A minibinder on the surface of glutathione peroxidase

The binder covered a loop-rich surface of an animal glutathione peroxidase, where exposed aromatic rings lay among backbone polar groups and charged side chains. All structures and binding effects described here were computed, not measured in a laboratory.

Target sequence: MVNIINPVMMLLMLFYLTTVETSDNFFSFSVKQGEKIVPLSHYAGKVVLVVNVASECGYTDGHYKALVRLQDKLGSTEKFTVLAFPCNQFGNQEPGSYNEILSFAKKNYNVNFPIFSKVDVVGDNAPDVWSYLTENIKQPTWNFWKFLVDENGHVVEAWGPWISVEDITQDIIDVMEGNYSIKSRKRGEL

Starting binder, 84 residues: MRPSEILDGEPTERMYSAAEIAELLEENPDAVFLVVAPNPRPGGRAVGFAKVAGRWYHFEADREALEELLRRFAEQLRRLLRRR

Backbone model:
């Protein structure tokens, strides 16, 4: 017995197959923020700097201060945001609960960007968004790796903690203005 | 001055302990440069870079470990300057 698929159903199946082949981008994921699930589509159309943070790292004070300044400078345009993910994988330097991490960031730095729930950023327990960020560019090796995501949700660049926020501010602006090129990535060759 | 202005190449991606750096300095008595950015917060960790055999080693240390590393490096540097 042969089942006959009519032309309308064949077109729907073809449309389904083409939509299934659409690859993910950064904004297609959801993440935890305390008790909430936050769709990252909330930030779609913005350039995003994604940072794995820790409260007890040697890089903490300098990076939090610089990220707050960056957010103040570029966030008012509504075209940019920092997104921070606490992570305890490097040196056990983020041991606190979500509320303790938020209290630390607010009290010491008056943080002005979203901080999400603590995650792994490498290994089998990393959420899909972190696998997406790292799979085709760089695995974080310490706290305060910075991943630049363009307005379409594609990962543009990654920098280790020894590269300051000030060092990359122009790269971020260039992406926001549509002027970024791969050759401008010579930040680490000094 | 920022690390990007001092480092003449990428530092090690691996984060070394102060004890590991001390061992590297002992194995390489002609090592000369140690760049350190102390954490201004009480009980905070410092980050630093030691140039050993032409390579910048990335490290982090608590206060006690950093003080011991700096003491050992100062003695090594003093010996190097006397050989001059």
């Amino acid at each position: 017995m042969v089942n006959i698929i009519n032309p309308v159903m064949m077109l729907l199946m073809l449309f389904y197959l083409t939509t299934v082949e659409t690859s993910d981008n950064f904004f297609s994921f959801s993440v935890k923020q305390g008790e909430k699930i936050v769709p990252l589509s909330h930030y779609a159309g913005k350039v995003v700097l994604v940072v794995n943070v820790a409260s007890e790292c040697g890089y903490t004070d300098g990076h939090y201060k610089a990220l707050v300044r960056l957010q103040d400078k570029l966030g008012s345009t509504e075209k940019f945001t920092v997104l921070a993910f606490p992570c305890n994988q490097f040196g056990n330097q983020e041991p606190g609960s979500y509320n303790e991490i938020l209290s630390f960031a607010k009290k010491n730095y008056n943080v002005n960007f979203p901080i999400f729930s603590k995650v792994d950023v490498v290994g089998d327990n990393a959420p899909d968004v972190w696998s997406y960020l790292t799979e085709n560019i760089k695995q974080p090796t310490w706290n305060f790796w910075k991943f630049l995501v363009d307005e379409n949700g594609h990962v543009v660049e990654a920098w280790g903690p020894w590269i300051s926020v000030e060092d990359i501010t122009q790269d971020i602006i260039d992406v926001m203005e549509g002027n970024y090129s791969i050759k401008s990535r010579k930040r680490g060759e000094l | 001055m920022r690390p990007s202005e001092i480092l003449d190449g990428e530092p090690t991606e691996r984060m070394y302990s102060a004890a590991e750096i001390a061992e590297l300095l002992e194995e390489n008595p002609d090592a000369v440069f140690l760049v350190v950015a102390p954490n201004p917060r009480p009980g905070g960790r410092a980050v630093g870079f030691a140039k050993v055999a032409g390579r910048w080693y990335h490290f982090e240390a608590d206060r006690e470990a950093l003080e011991e590393l700096l003491r050992r490096f100062a003695e090594q540097l003093r010996r190097l300057l006397r050989r001059r």

At the start, the binder's R2 and S4 engaged target D167, while its P11 and F49 lay against W162, E13 against T141 and M15 against W142. Binder R41 reached N108, and R45, V47, H58 and E60 met the target's E56 to Y59 stretch and Q93. Each variant was compared with the baseline, the best design up to that point.

E13F/H58F/E60A appeared to strongly disfavor binding. The variant had no reliable modelled pose. Phenylalanine and alanine could not supply the side-chain hydrogen bonds from H58 to target Y59 or from E60 to target G58 and Q93, a plausible cost.

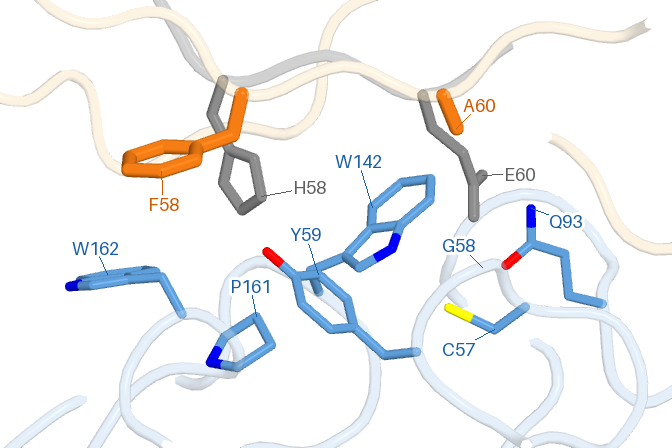
H58F and E60A near target G58, Y59 and Q93, overlaid on the earlier pose, with old side chains gray, new ones orange and target residues blue. Throughout, dashed lines are the polar contacts of just the one model drawn; a bond that most other predictions lack is treated as absent in the text.

Swapping in S4D/M15Q/F49I left a much weaker predicted binder. Its placement was uncertain. S4D put a carboxylate where a hydroxyl had bonded to target D167, inviting repulsion, while the other swaps offered less nonpolar surface to target W142 and W162.

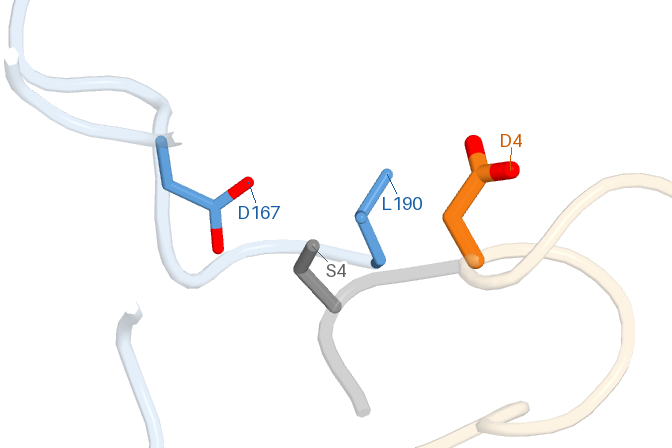
S4D near target D167 and L190, overlaid on the earlier pose.

Following E13Y/M15Y, predicted binding was sharply reduced. No dependable pose emerged. Two bulky rings may have fitted poorly where flexible side chains had rested against target T141 and W142.

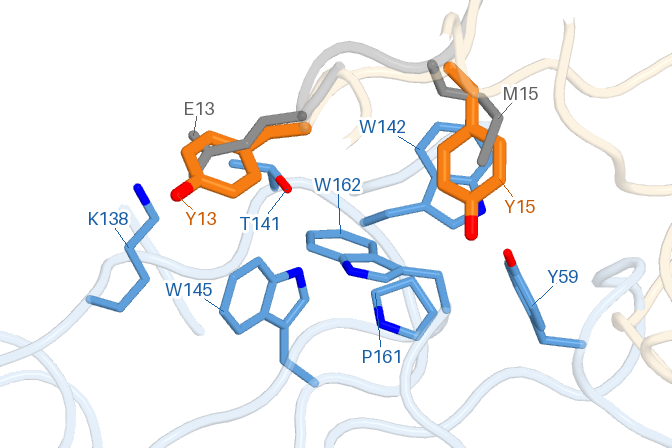
E13Y and M15Y near target T141 and W142, overlaid on the earlier pose.

P38Y/R41Y/E60D was a predicted gain for binding and became the baseline. Y41 traded arginine's hydrogen bond to target N108 for a broad contact with F104, N108 and Y109, a largely aromatic patch that probably suited a ring. The shorter D60 gave up target G58 but kept Q93 and met W142, while Y38 only grazed G58. Binder N39 also gained hydrogen bonds to the backbone of target S55 and C57. No single swap could be credited.

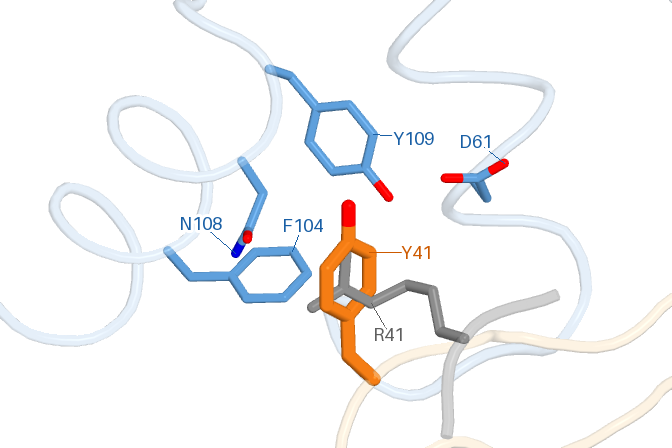
R41Y beside target F104, N108 and Y109.

Taken on its own, G9E appeared to favor binding and was carried forward. Neither residue held a steady target contact, though binder P3 now settled against target W162. Replacing the flexible glycine may have steadied the binder's N-terminal loop.

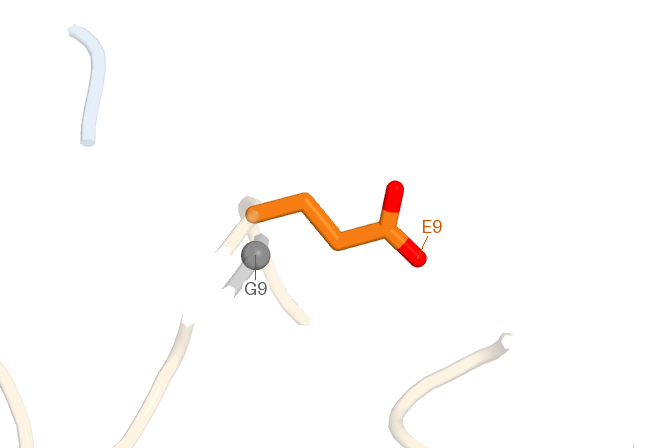
G9E, with no target residue close enough to be drawn.

With P40V/A46Y, the design became a weaker predicted binder. V40 lost proline's contact with target D61, and Y46 found no lasting partner. Binder N39 also lost its bonds to target S55 and C57, suggesting that the loop's shape had been disturbed.

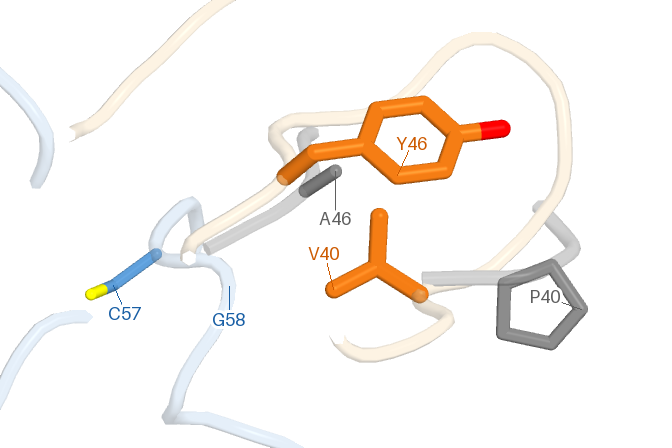
P40V and A46Y near target C57 and G58, with the old binder overlaid on the new pose.

After E13N/Y38N/D60H, predicted binding was essentially unaltered, and the baseline stayed. N13 gave up a salt bridge to target K138, H60 kept W142 but lost Q93, and N38 remained peripheral. New bonds, including N13's backbone to target T141 and a salt bridge from binder R45 to target E56, may have compensated.

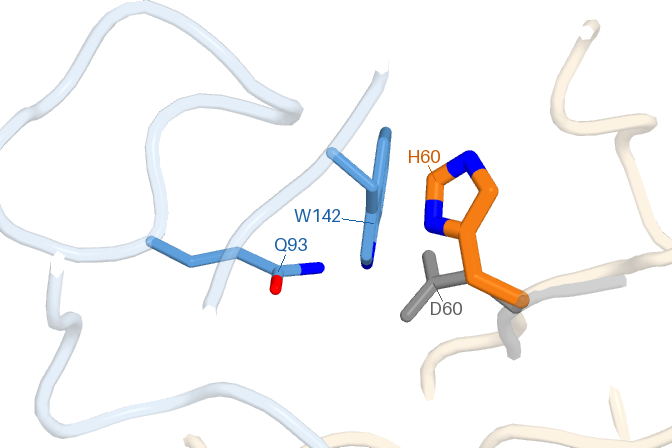
D60H beside target Q93 and W142.

R2L/N39D was a large predicted loss for binding. L2 touched target S164 but forfeited the salt bridge to D167, and D39 lost the bonds to the S55 and C57 backbone. Asparagine's amide can donate hydrogen bonds to backbone carbonyls and a charged aspartate cannot, which may explain part of the loss.

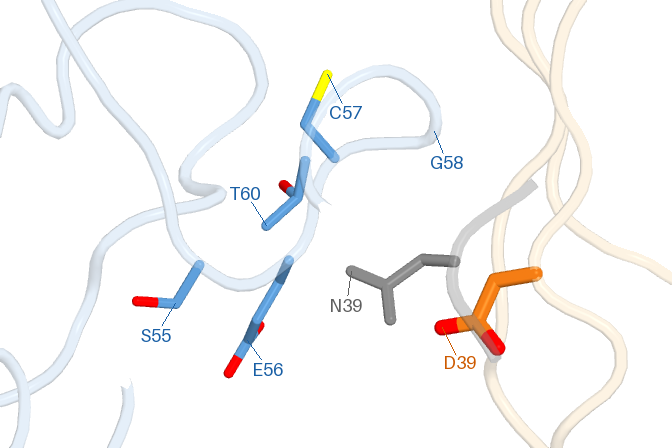
N39D beside target S55, E56 and C57.

E10W/Y38R/P40K appeared to disfavor binding. W10 reached target W162, but binder P3 and L7 lost their hold on that ring, so the new contact may simply have displaced others. R38 stayed marginal, and K40 exchanged the D61 contact for a position near the like-charged target K65.

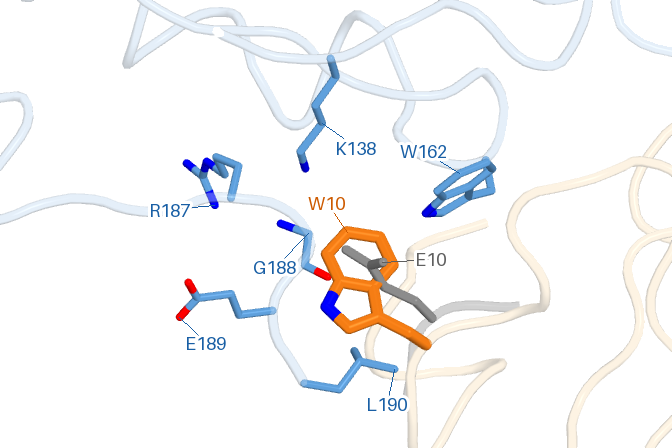
E10W near target W162, E189 and L190.

Swapping in E10P/R45Y/L70E produced a stronger predicted binder, the new baseline. P10 nestled against target L190, which glutamate had only brushed. Y45 lay along target E56 and Q93, keeping the backbone hydrogen bond to E56 and adding one to G58. E70, in a helix, made no steady contact. The closer fit of the two loops was a likely, though untested, source of the gain.

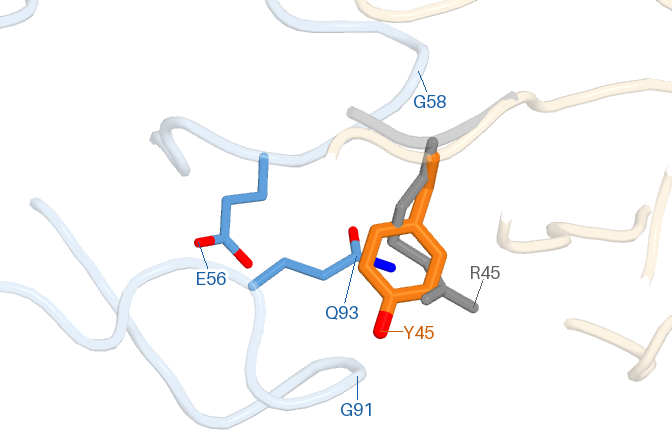
R45Y beside target E56, G58 and Q93.

Following L7Y/G44P/D60E, predicted binding fell steeply. The model could not place the variant reliably. Tyrosine may have crowded leucine's spot on target W162, proline may have strained the turn beside target E56, or the longer acid may have sat poorly by Q93.

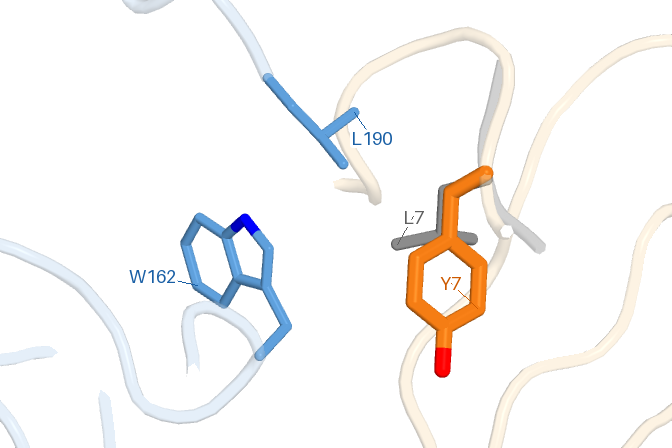
L7Y near target W162 and L190, overlaid on the earlier pose.

E9G/Y38T/D60E was a large predicted loss for binding. E60 retained target Q93 and W142, and positions 9 and 38 stayed marginal, though binder Y41 slipped off target Y109. These contacts hardly explained the size of the loss, but restoring glycine did reverse an earlier favorable swap.

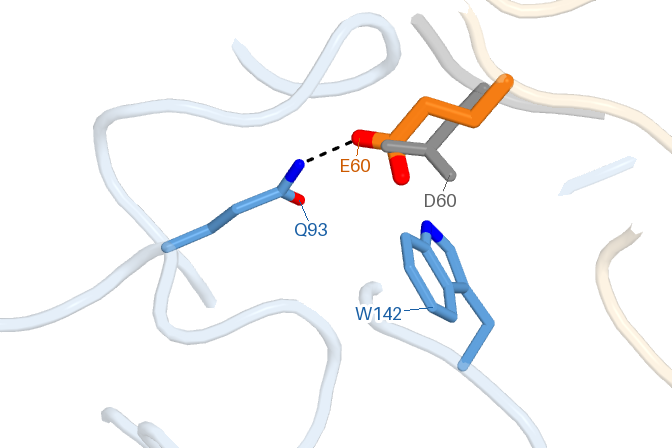
D60E beside target Q93 and W142.

R55K/A74P appeared to favor binding and joined the baseline. Neither binder position had a steady target contact before or after, so the interface offered no explanation. An effect on the binder's own fold was possible.

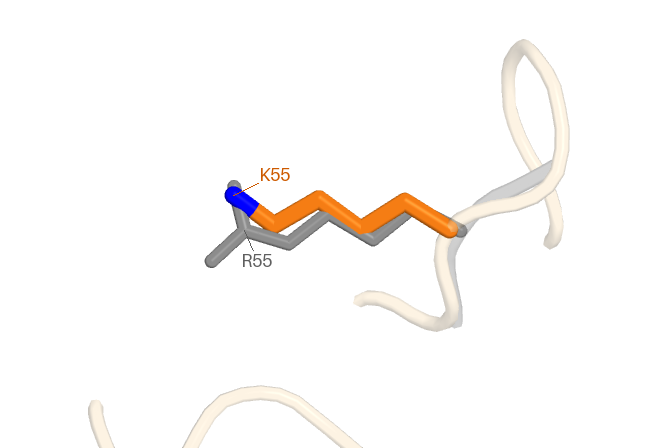
R55K, with no target residue close enough to be drawn.

Swapping in R2K/M15Y/Y41H gave a weaker predicted binder. K2 kept the salt bridge to target D167 but lost arginine's contact with E166. Y15 still met W142, and H41 held the aromatic patch, even adding a hydrogen bond to Y109. Binder F49, however, left target W162, so reduced nonpolar contact may have outweighed the new bond.

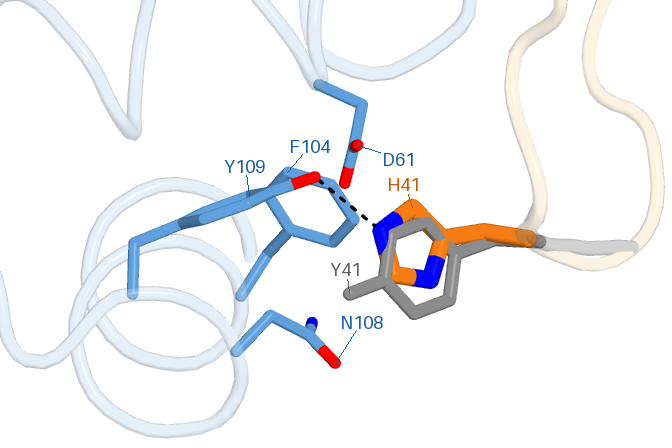
Y41H beside target F104, N108 and Y109.

Following M15F/G43N/D60I, predicted binding was greatly reduced. F15 and I60 both touched target W142, but isoleucine could not hydrogen-bond to Q93. N43 only skimmed target E56, and binder N39 lost its bond to that residue's backbone. The Q93 bond was unlikely to be the whole explanation, since the histidine variant had lost it without a net penalty.

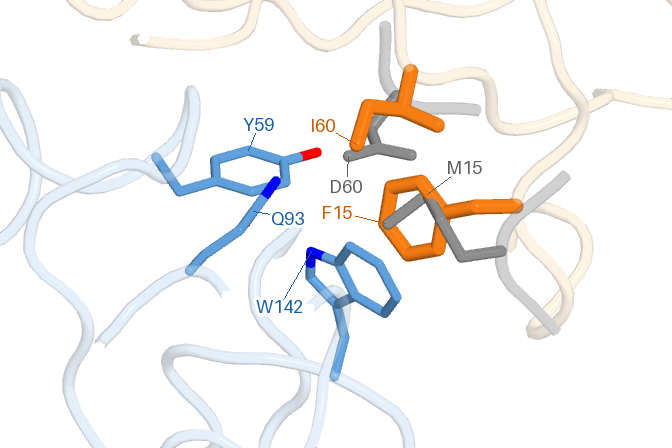
D60I and M15F near target Y59, Q93 and W142.

Taken on its own, E9A appeared to be binding-neutral and was not adopted. Both side chains merely brushed target L190. The earlier benefit at this position therefore probably came from replacing glycine rather than from adding charge.

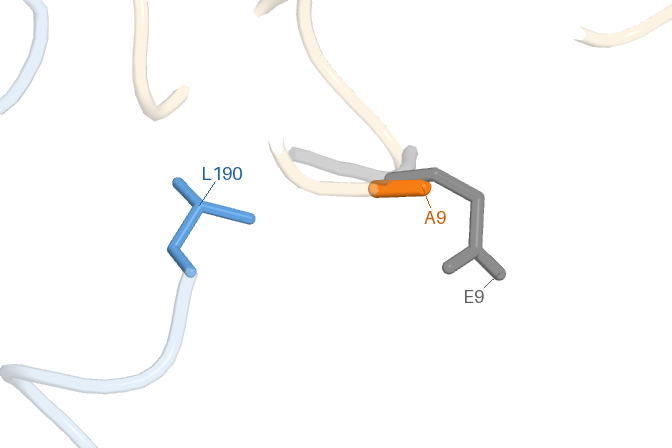
E9A near target L190.

P3M/V36I/H58F was a large predicted loss for binding. No trustworthy pose was found. The swaps replaced the proline against target W162, enlarged a strand residue near target Y59 and removed histidine's capacity to hydrogen-bond to Y59. Both variants containing H58F fared badly, although neither isolated it.

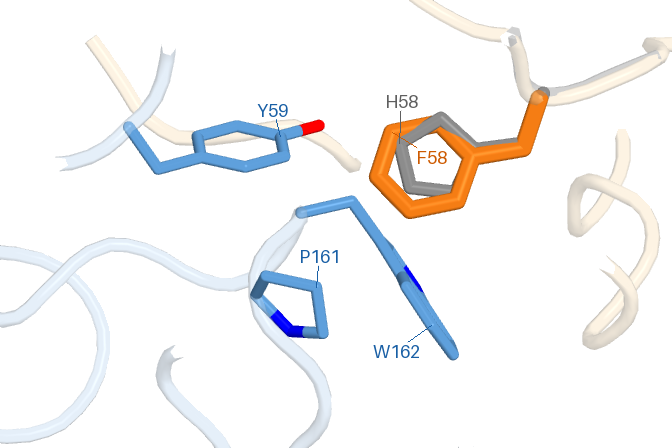
H58F near target Y59, P161 and W162, overlaid on the earlier pose.

The best design combined G9E, E10P, P38Y, R41Y, R45Y, R55K, E60D, L70E and A74P. It was predicted to bind far better than the starting design, with a confidently modelled interface.

Final binder: MRPSEILDEPPTERMYSAAEIAELLEENPDAVFLVVAYNPYPGGYAVGFAKVAGKWYHFDADREALEELERRFPEQLRRLLRRR

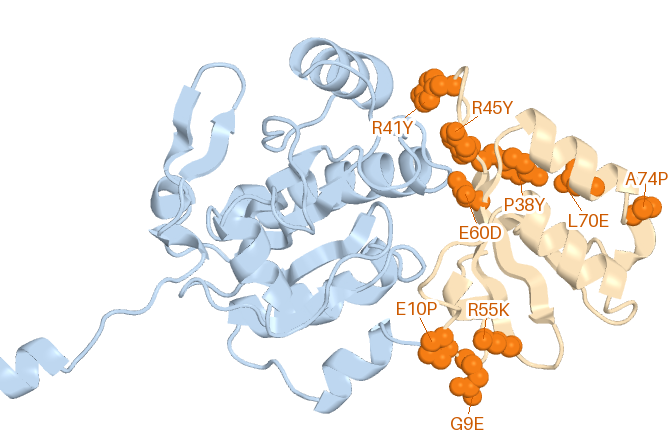
The final complex, with the target pale blue, the binder pale orange and side chains that differ from the start as orange spheres.

The predictions favored nonpolar cover for the target's exposed rings: binder P3, L7, P11 and F49 around W162, methionine at 15 against W142, and tyrosine at 41 over F104 and Y109. Along the target's S55 to Y59 stretch, they favored an amide at binder position 39, tyrosine at 45, valine at 47 and a hydrogen-bonding histidine at 58. Binder R2 and S4 complemented target D167, E13 paired with K138, and the short acid D60 reached Q93. Prolines at 10 and 40 fitted against target L190 and D61, and position 9 did better with glutamate or alanine than with glycine.

The predictions argued against like charges near target D167 or K65, aromatic rings at binder positions 13 and 15, loss of hydrogen bonding at 39 or 58, and added bulk that might displace contacts on target W162. Because most swaps came in groups, these preferences remained inferences from the combinations tried.